A binder for this site on a DUF1652 domain-containing protein from an unclassified Pseudomonas must cover a chemically mixed surface. Hydrophobic side chains lie among hydroxyls, amides and charges of both signs, and any polar group that is covered gives up water and needs another partner.

Target sequence: MFLSALELRNIVESSFLPKRCQCTLSPDLSMTVKVYSDRETDHLDLMVTGINAKHLNGCREINDLIAGLRSEMQHREANRPLHPDRKAL

The starting design is an 80-residue minibinder that meets the target with its second and third helices: SDEEEAERLLEGLSSDEGFMEFIRLQLRNLRRARRSRRQLNRIYRILIRMKKSASPKEKRVIEALIRIRKRMMAEIEANQ

Modelled complex:
């Protein structure tokens, strides 16, 4: 694997600073990303589950993941519902 | 400056778009983390991991980012 699970999670979490971000990776390589609001302690700015991490084997794939997650956060802030068919899946 | 050097070196790597954009992501993450010792250390570990398998040109840009991180760490220590 290009990066360890810990290194991959660290990149994801760092990419949303200063917002708090929790990235978890299950044993079946399903990833969940939560980005917490820096304005409201009880709110998430982003919640994406079911991300397939099996294909995150290089720089390009990681770049695309981060860009997609940030785009989804922007759309969520515009009050769009999350679809089951997410890009990062 | 080290940031100017990093940008100049990245222009020399423009044919490797995936690597170039990944390094730009790490540079942005360094700027995001500049006041956090913990987060700067997490980014440093990624840079060291990448350097192990990097070409000579790639190593030079990674080393520039490591110097940027070192300066940010020194700034944190100076402000304590």

All structures and effects on binding reported here come from computation, not experiment.

## Variant 1: Q39→M

The Q39→M variant shows poorer predicted binding than the starting design. Both side chains lie against the target's L17 from binder helix 3, so the contacts do not explain the loss.

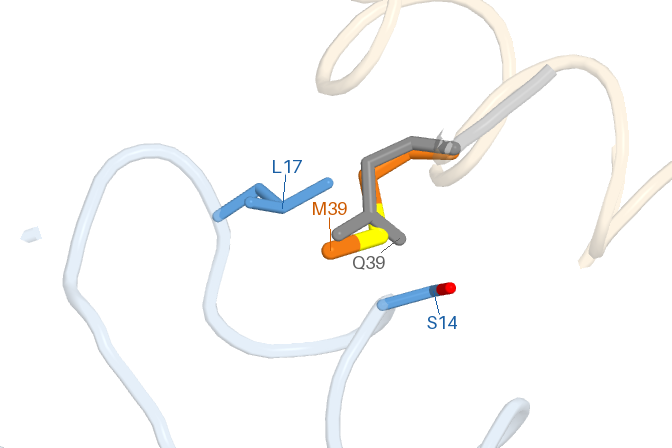
Q39→M near target S14 and L17, with the old side chain in gray, the new one in orange and target residues in blue. The close-ups each come from a single predicted structure, whose polar contacts are dashed; the description keeps to bonds found in a majority of the models.

## Variant 2: R32→Q

R32→Q, in helix 2, is modeled to enhance binding. The arginine touches target S15 and L17 but sits near the like-charged R70. Neutral glutamine keeps the L17 contact and presumably relieves that repulsion. Binder R28, although now near R70 itself, gains hydrogen bonds to the target backbone at S15 and L17. This variant becomes the running best.

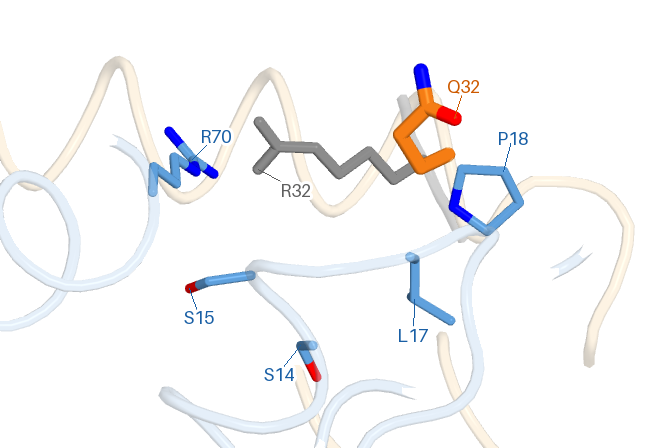
R32→Q with target S15, L17, P18 and R70.

## Variant 3: R28→K and Q39→R

R28→K with Q39→R greatly weakens predicted binding. Lysine loses both backbone hydrogen bonds and the packing on target R70, yet remains near its charge. R39 still touches target L17. Losing the several donors of arginine at 28 may matter, but the two effects cannot be separated.

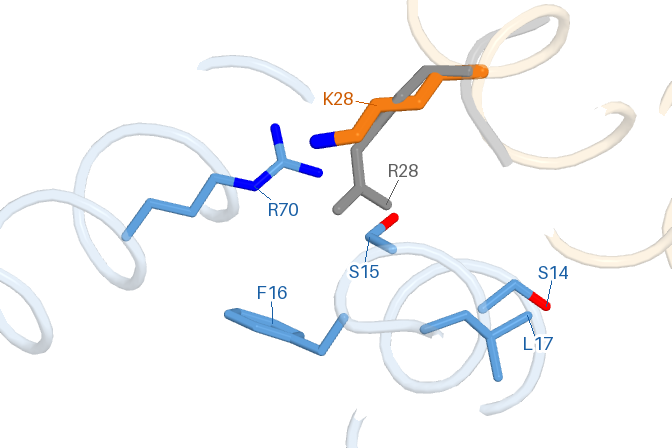
R28→K with target S15, L17 and R70.

## Variant 4: M50→I

With M50→I, the binder is expected to bind about as strongly as the running best, which is retained. The helix 3 methionine rests on target M1, whereas isoleucine finds no lasting partner. That contact at the target's terminus seems dispensable.

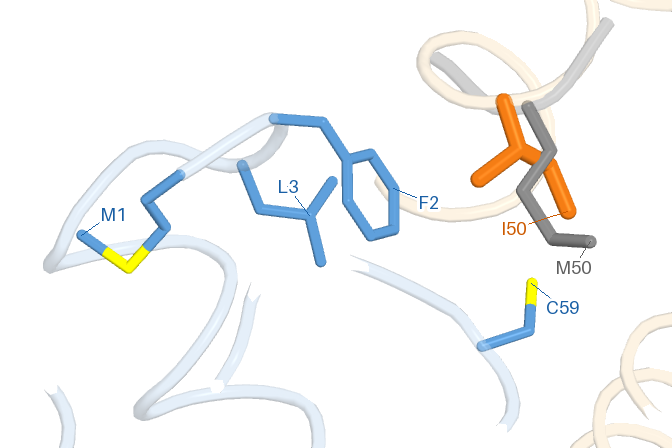
M50→I with target M1, F2, L3 and C59.

## Variant 5: I46→W and R49→Y

The I46→W, R49→Y variant shows much poorer predicted binding. Both lie in helix 3. Tryptophan keeps the packing on target E7 and I11. Tyrosine keeps the hydrogen bond to the target's F2 backbone and adds L3, but cannot form arginine's salt bridge with E7. The lost charge, the added bulk or both may be responsible.

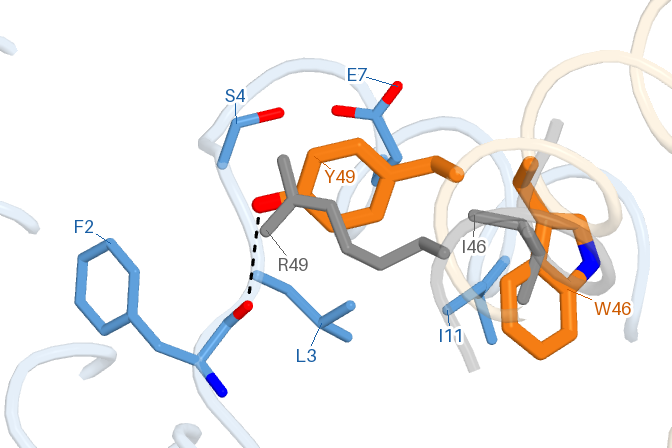
I46→W and R49→Y with target F2, L3, E7 and I11.

## Variant 6: Q32→I and R49→N

Q32→I with R49→N appears in the model to impair binding. Isoleucine adds target P18 to the L17 contact. Asparagine hydrogen-bonds to target E7, but the salt bridge and the F2 backbone bond disappear, as do both backbone bonds from binder R28. The extra packing probably cannot repay these polar losses.

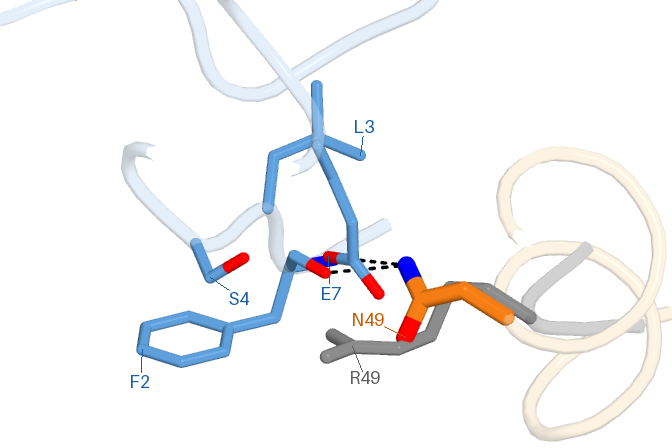
R49→N with target F2, L3, S4 and E7.

## Variant 7: F19→R and N29→T

F19→R with N29→T, both in helix 2, sharply weakens predicted binding, and the binder can no longer be placed reliably. In the running best, F19 only grazes target C59, while N29 packs on S14 and hydrogen-bonds to S15. Threonine may be too short for that bond, though the new arginine could also contribute.

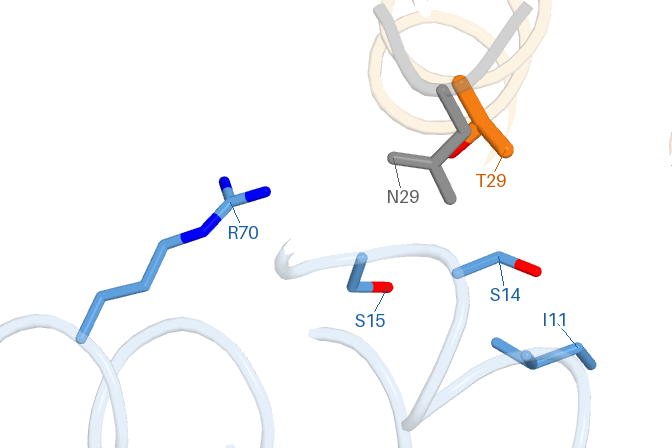
N29→T with target I11, S14, S15 and R70.

## Variant 8: I48→K

The I48→K binder is predicted to bind about as well as the running best and is not carried forward. Neither side chain at this helix 3 position stays in touch with the target, which probably explains why a charge is tolerated.

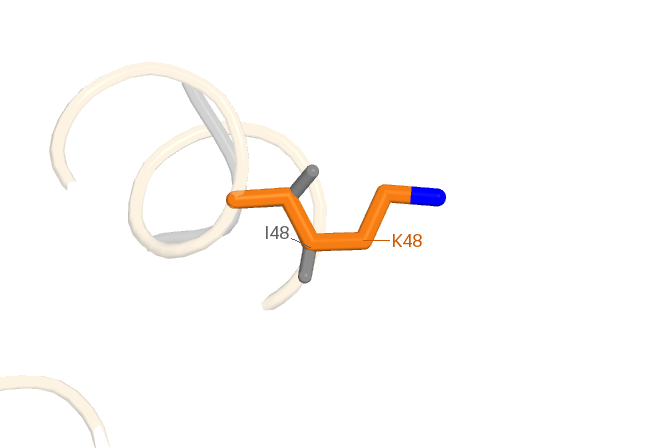
I48→K, with no target residue close enough to be drawn.

## Variant 9: L25→Y

The L25→Y variant shows far poorer computed binding, with no dependable bound arrangement. Leucine, in helix 2, makes an aliphatic contact with target I66. A larger, rigid ring bearing a hydroxyl likely does not fit that space.

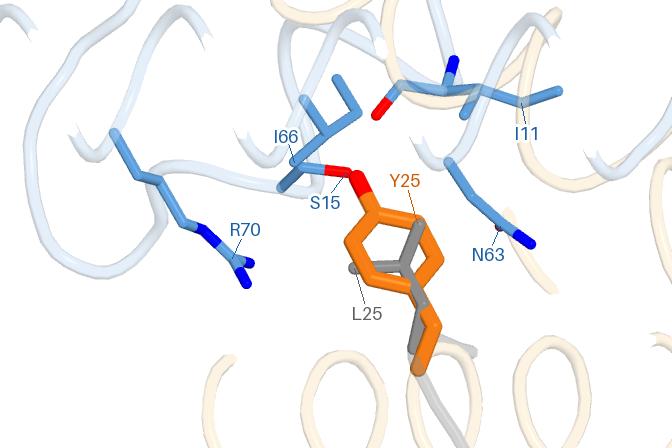
L25→Y laid onto the earlier design's pose, with target I11, S15, N63, I66 and R70.

## Variant 10: N29→F and A33→G

N29→F with A33→G is modeled to impair binding severely, leaving the binder's placement uncertain. Phenylalanine cannot replace the hydrogen bond to target S15. A33 only brushes target L17, but glycine tends to destabilize helices, so either replacement could be costly.

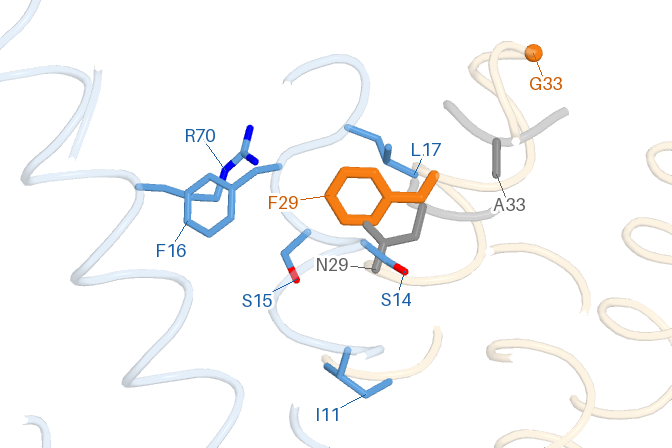
N29→F and A33→G with target S14, S15 and L17.

## Variant 11: R28→K and R49→K

R28→K with R49→K greatly weakens predicted binding. K28 still packs on target R70 and K49 retains the E7 salt bridge, but the hydrogen bonds to the target backbone at S15, L17 and F2 are lost. Charge alone appears insufficient at one or both positions.

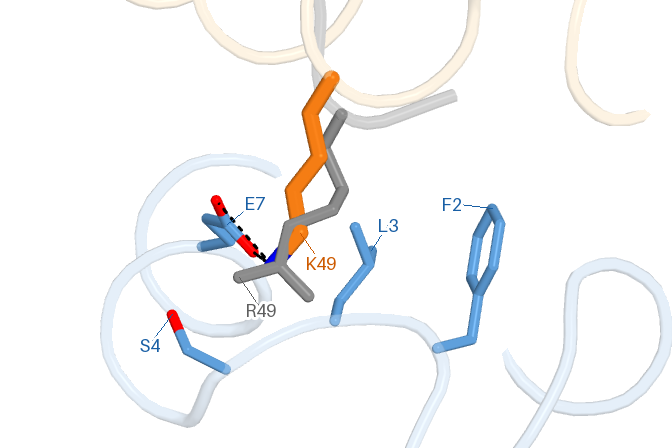
R49→K with target F2, L3, S4 and E7.

## Variant 12: F22→L

With F22→L, the binder is expected to bind more weakly than the running best. The phenylalanine, in helix 2, spans target I11, C59 and I62, whereas leucine reaches only C59. Binder F19 moves against C59 too, but the hydrophobic patch seems to remain underfilled.

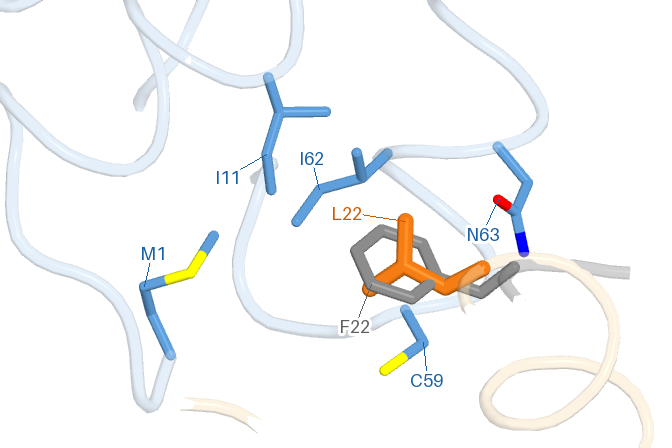
F22→L with target I11, C59, I62 and N63.

## Variant 13: F22→V and I43→M

The F22→V, I43→M variant shows much poorer predicted binding and no well-defined complex. Valine is smaller still than leucine and would likely cover less of the patch. I43, in helix 3, scarcely meets target S14, and the effect of replacing it is not isolated.

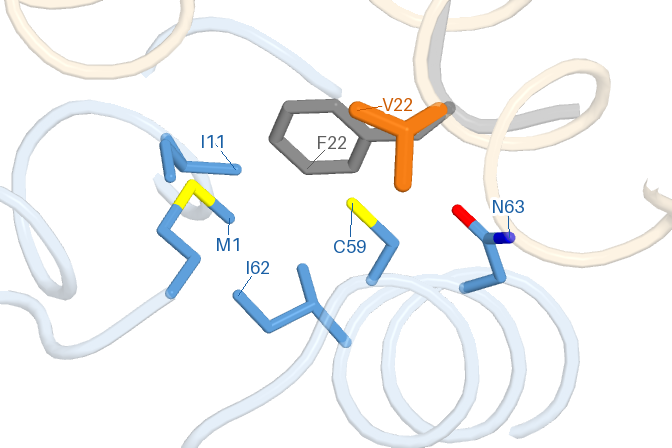
F22→V laid onto the earlier design's pose, with target I11, C59 and I62.

## Variant 14: E21→Q and R42→M

E21→Q with R42→M appears in the model to impair binding greatly. Position 21, in helix 2, only skims target N63 with either residue. In helix 3, methionine keeps the packing on target N10 but loses arginine's hydrogen bond to it and the salt bridge with E13. These losses are the likelier cause.

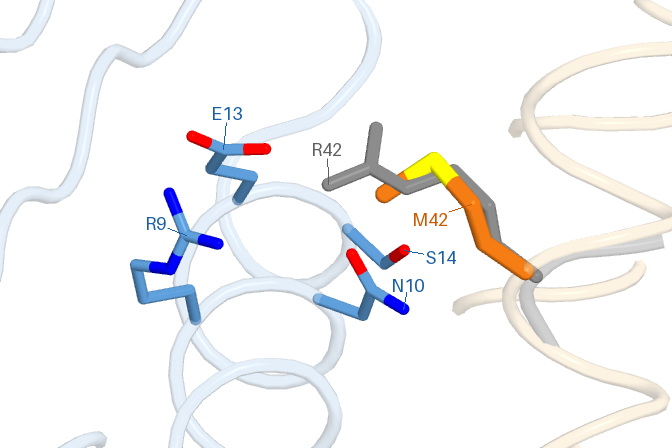
R42→M with target R9, N10, E13 and S14.

## Variant 15: F22→L and L25→T

F22→L with L25→T strongly weakens predicted binding, and the model finds no reliable placement. Since F22→L alone costs less, threonine seems to add to the damage, perhaps because it is too short and polar to cover target I66.

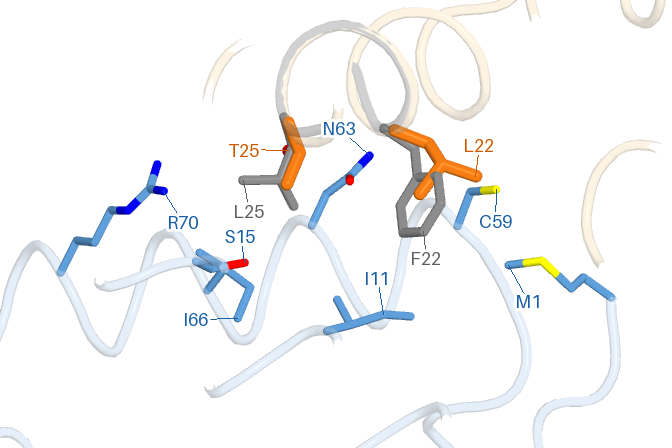
F22→L and L25→T laid onto the earlier design's pose, with target I11, C59 and I66.

## Variant 16: F22→I and Q39→H

The F22→I, Q39→H binder is predicted to bind far more weakly than the running best, and its position on the target is unresolved. Losing the ring over target I11, C59 and I62 fits the earlier results at 22, but histidine, which replaces a contact with target L17, may share the blame.

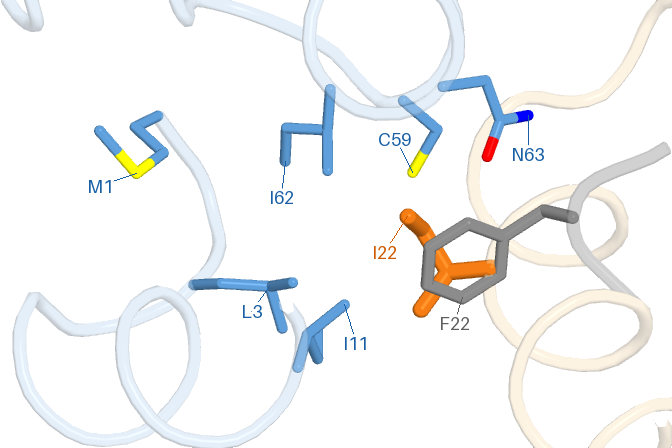
F22→I with target I11, C59, I62 and N63.

## Variant 17: Q39→N and R42→I

The Q39→N, R42→I variant shows far poorer computed binding. Asparagine still touches target L17. Isoleucine, like methionine before it, packs on target N10 without the hydrogen bond or the E13 salt bridge. The repeated loss points to R42, although it is never replaced alone.

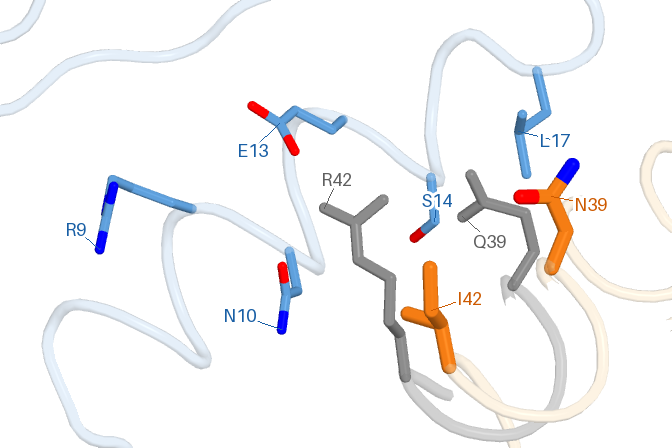
Q39→N and R42→I with target N10, E13, S14 and L17.

## Variant 18: G18→D and Q26→L

G18→D with Q26→L, both in helix 2, is modeled to enhance binding. Aspartate preserves the backbone hydrogen bond to target N63 and adds packing on R60, whose positive charge may suit it, though no salt bridge is seen. Q26 lightly touches target I11, while leucine makes no stable contact. Binder N29 gains packing on target S15 and Q39 a hydrogen bond to S14, while R28 loses its bond to L17. Neither replacement can be credited alone, and both enter the running best.

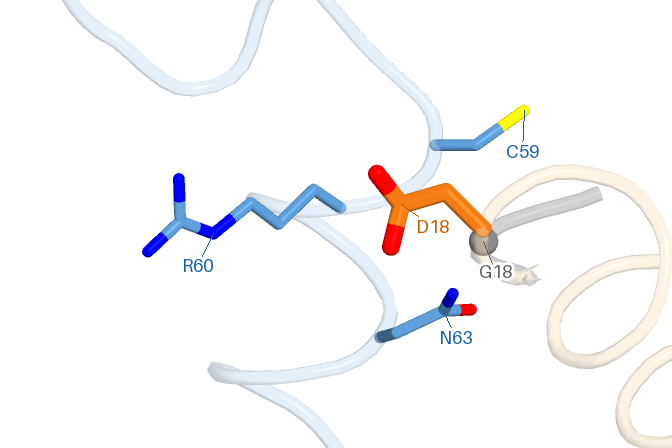
G18→D with target C59, R60 and N63.

## Variant 19: F19→Y and N29→Q

F19→Y with N29→Q greatly weakens predicted binding. Either ring at 19 only grazes target C59. Glutamine keeps the hydrogen bond to target S15 and adds one to the I11 backbone, but no longer packs on S15. Its extra length may disturb the fit, though the contacts do not clearly account for so large a loss.

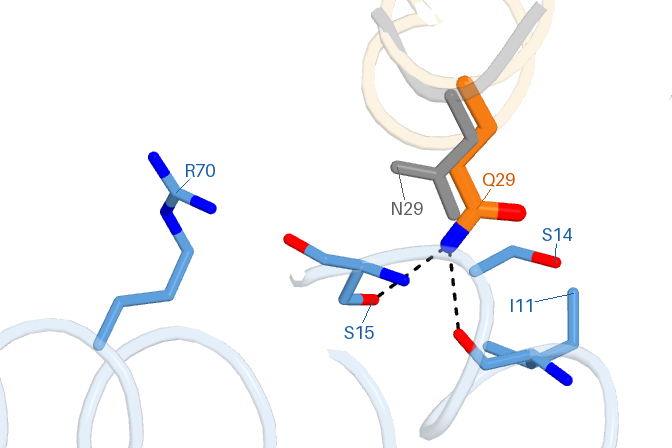
N29→Q with target I11, S14, S15 and R70.

## The final design

The best design overall is variant 18, carrying G18→D, Q26→L and R32→Q. It is predicted to bind better than the starting design, with a confidently modeled interface.

Final sequence: SDEEEAERLLEGLSSDEDFMEFIRLLLRNLRQARRSRRQLNRIYRILIRMKKSASPKEKRVIEALIRIRKRMMAEIEANQ

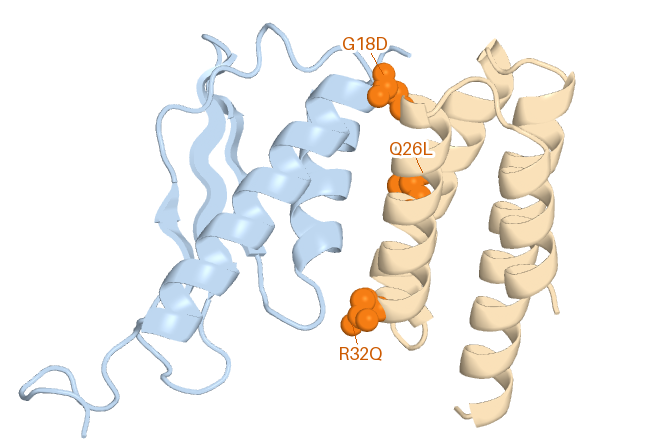
The final complex, with the target in pale blue, the binder in pale orange and side chains that differ from the start as orange spheres.

## What the target asks of a binder

On binder helix 2, the predictions favor phenylalanine at 22 over target I11, C59 and I62, and leucine at 25 against I66. Single replacements support both, arguing against a smaller side chain at 22 or a bulky ring at 25. They also favor neutral glutamine over arginine at 32, near target R70, and glutamine over methionine at 39.

The remaining preferences rest on paired replacements and are less certain. They include asparagine at 29 beside target S14 and S15, isoleucine at 46 on E7 and I11, and aspartate at 18 beside R60, together with leucine at 26. Arginine is favored at 42, for target N10 and E13, and at 49, for E7. It is also favored over lysine at 28, although the final model no longer shows backbone hydrogen bonds from R28 or R49.

Positions 48 and 50 tolerate the replacements tried. Elsewhere, the predictions argue against trading salt bridges for hydrophobic packing, or assuming that a chemically similar side chain will fit equally well.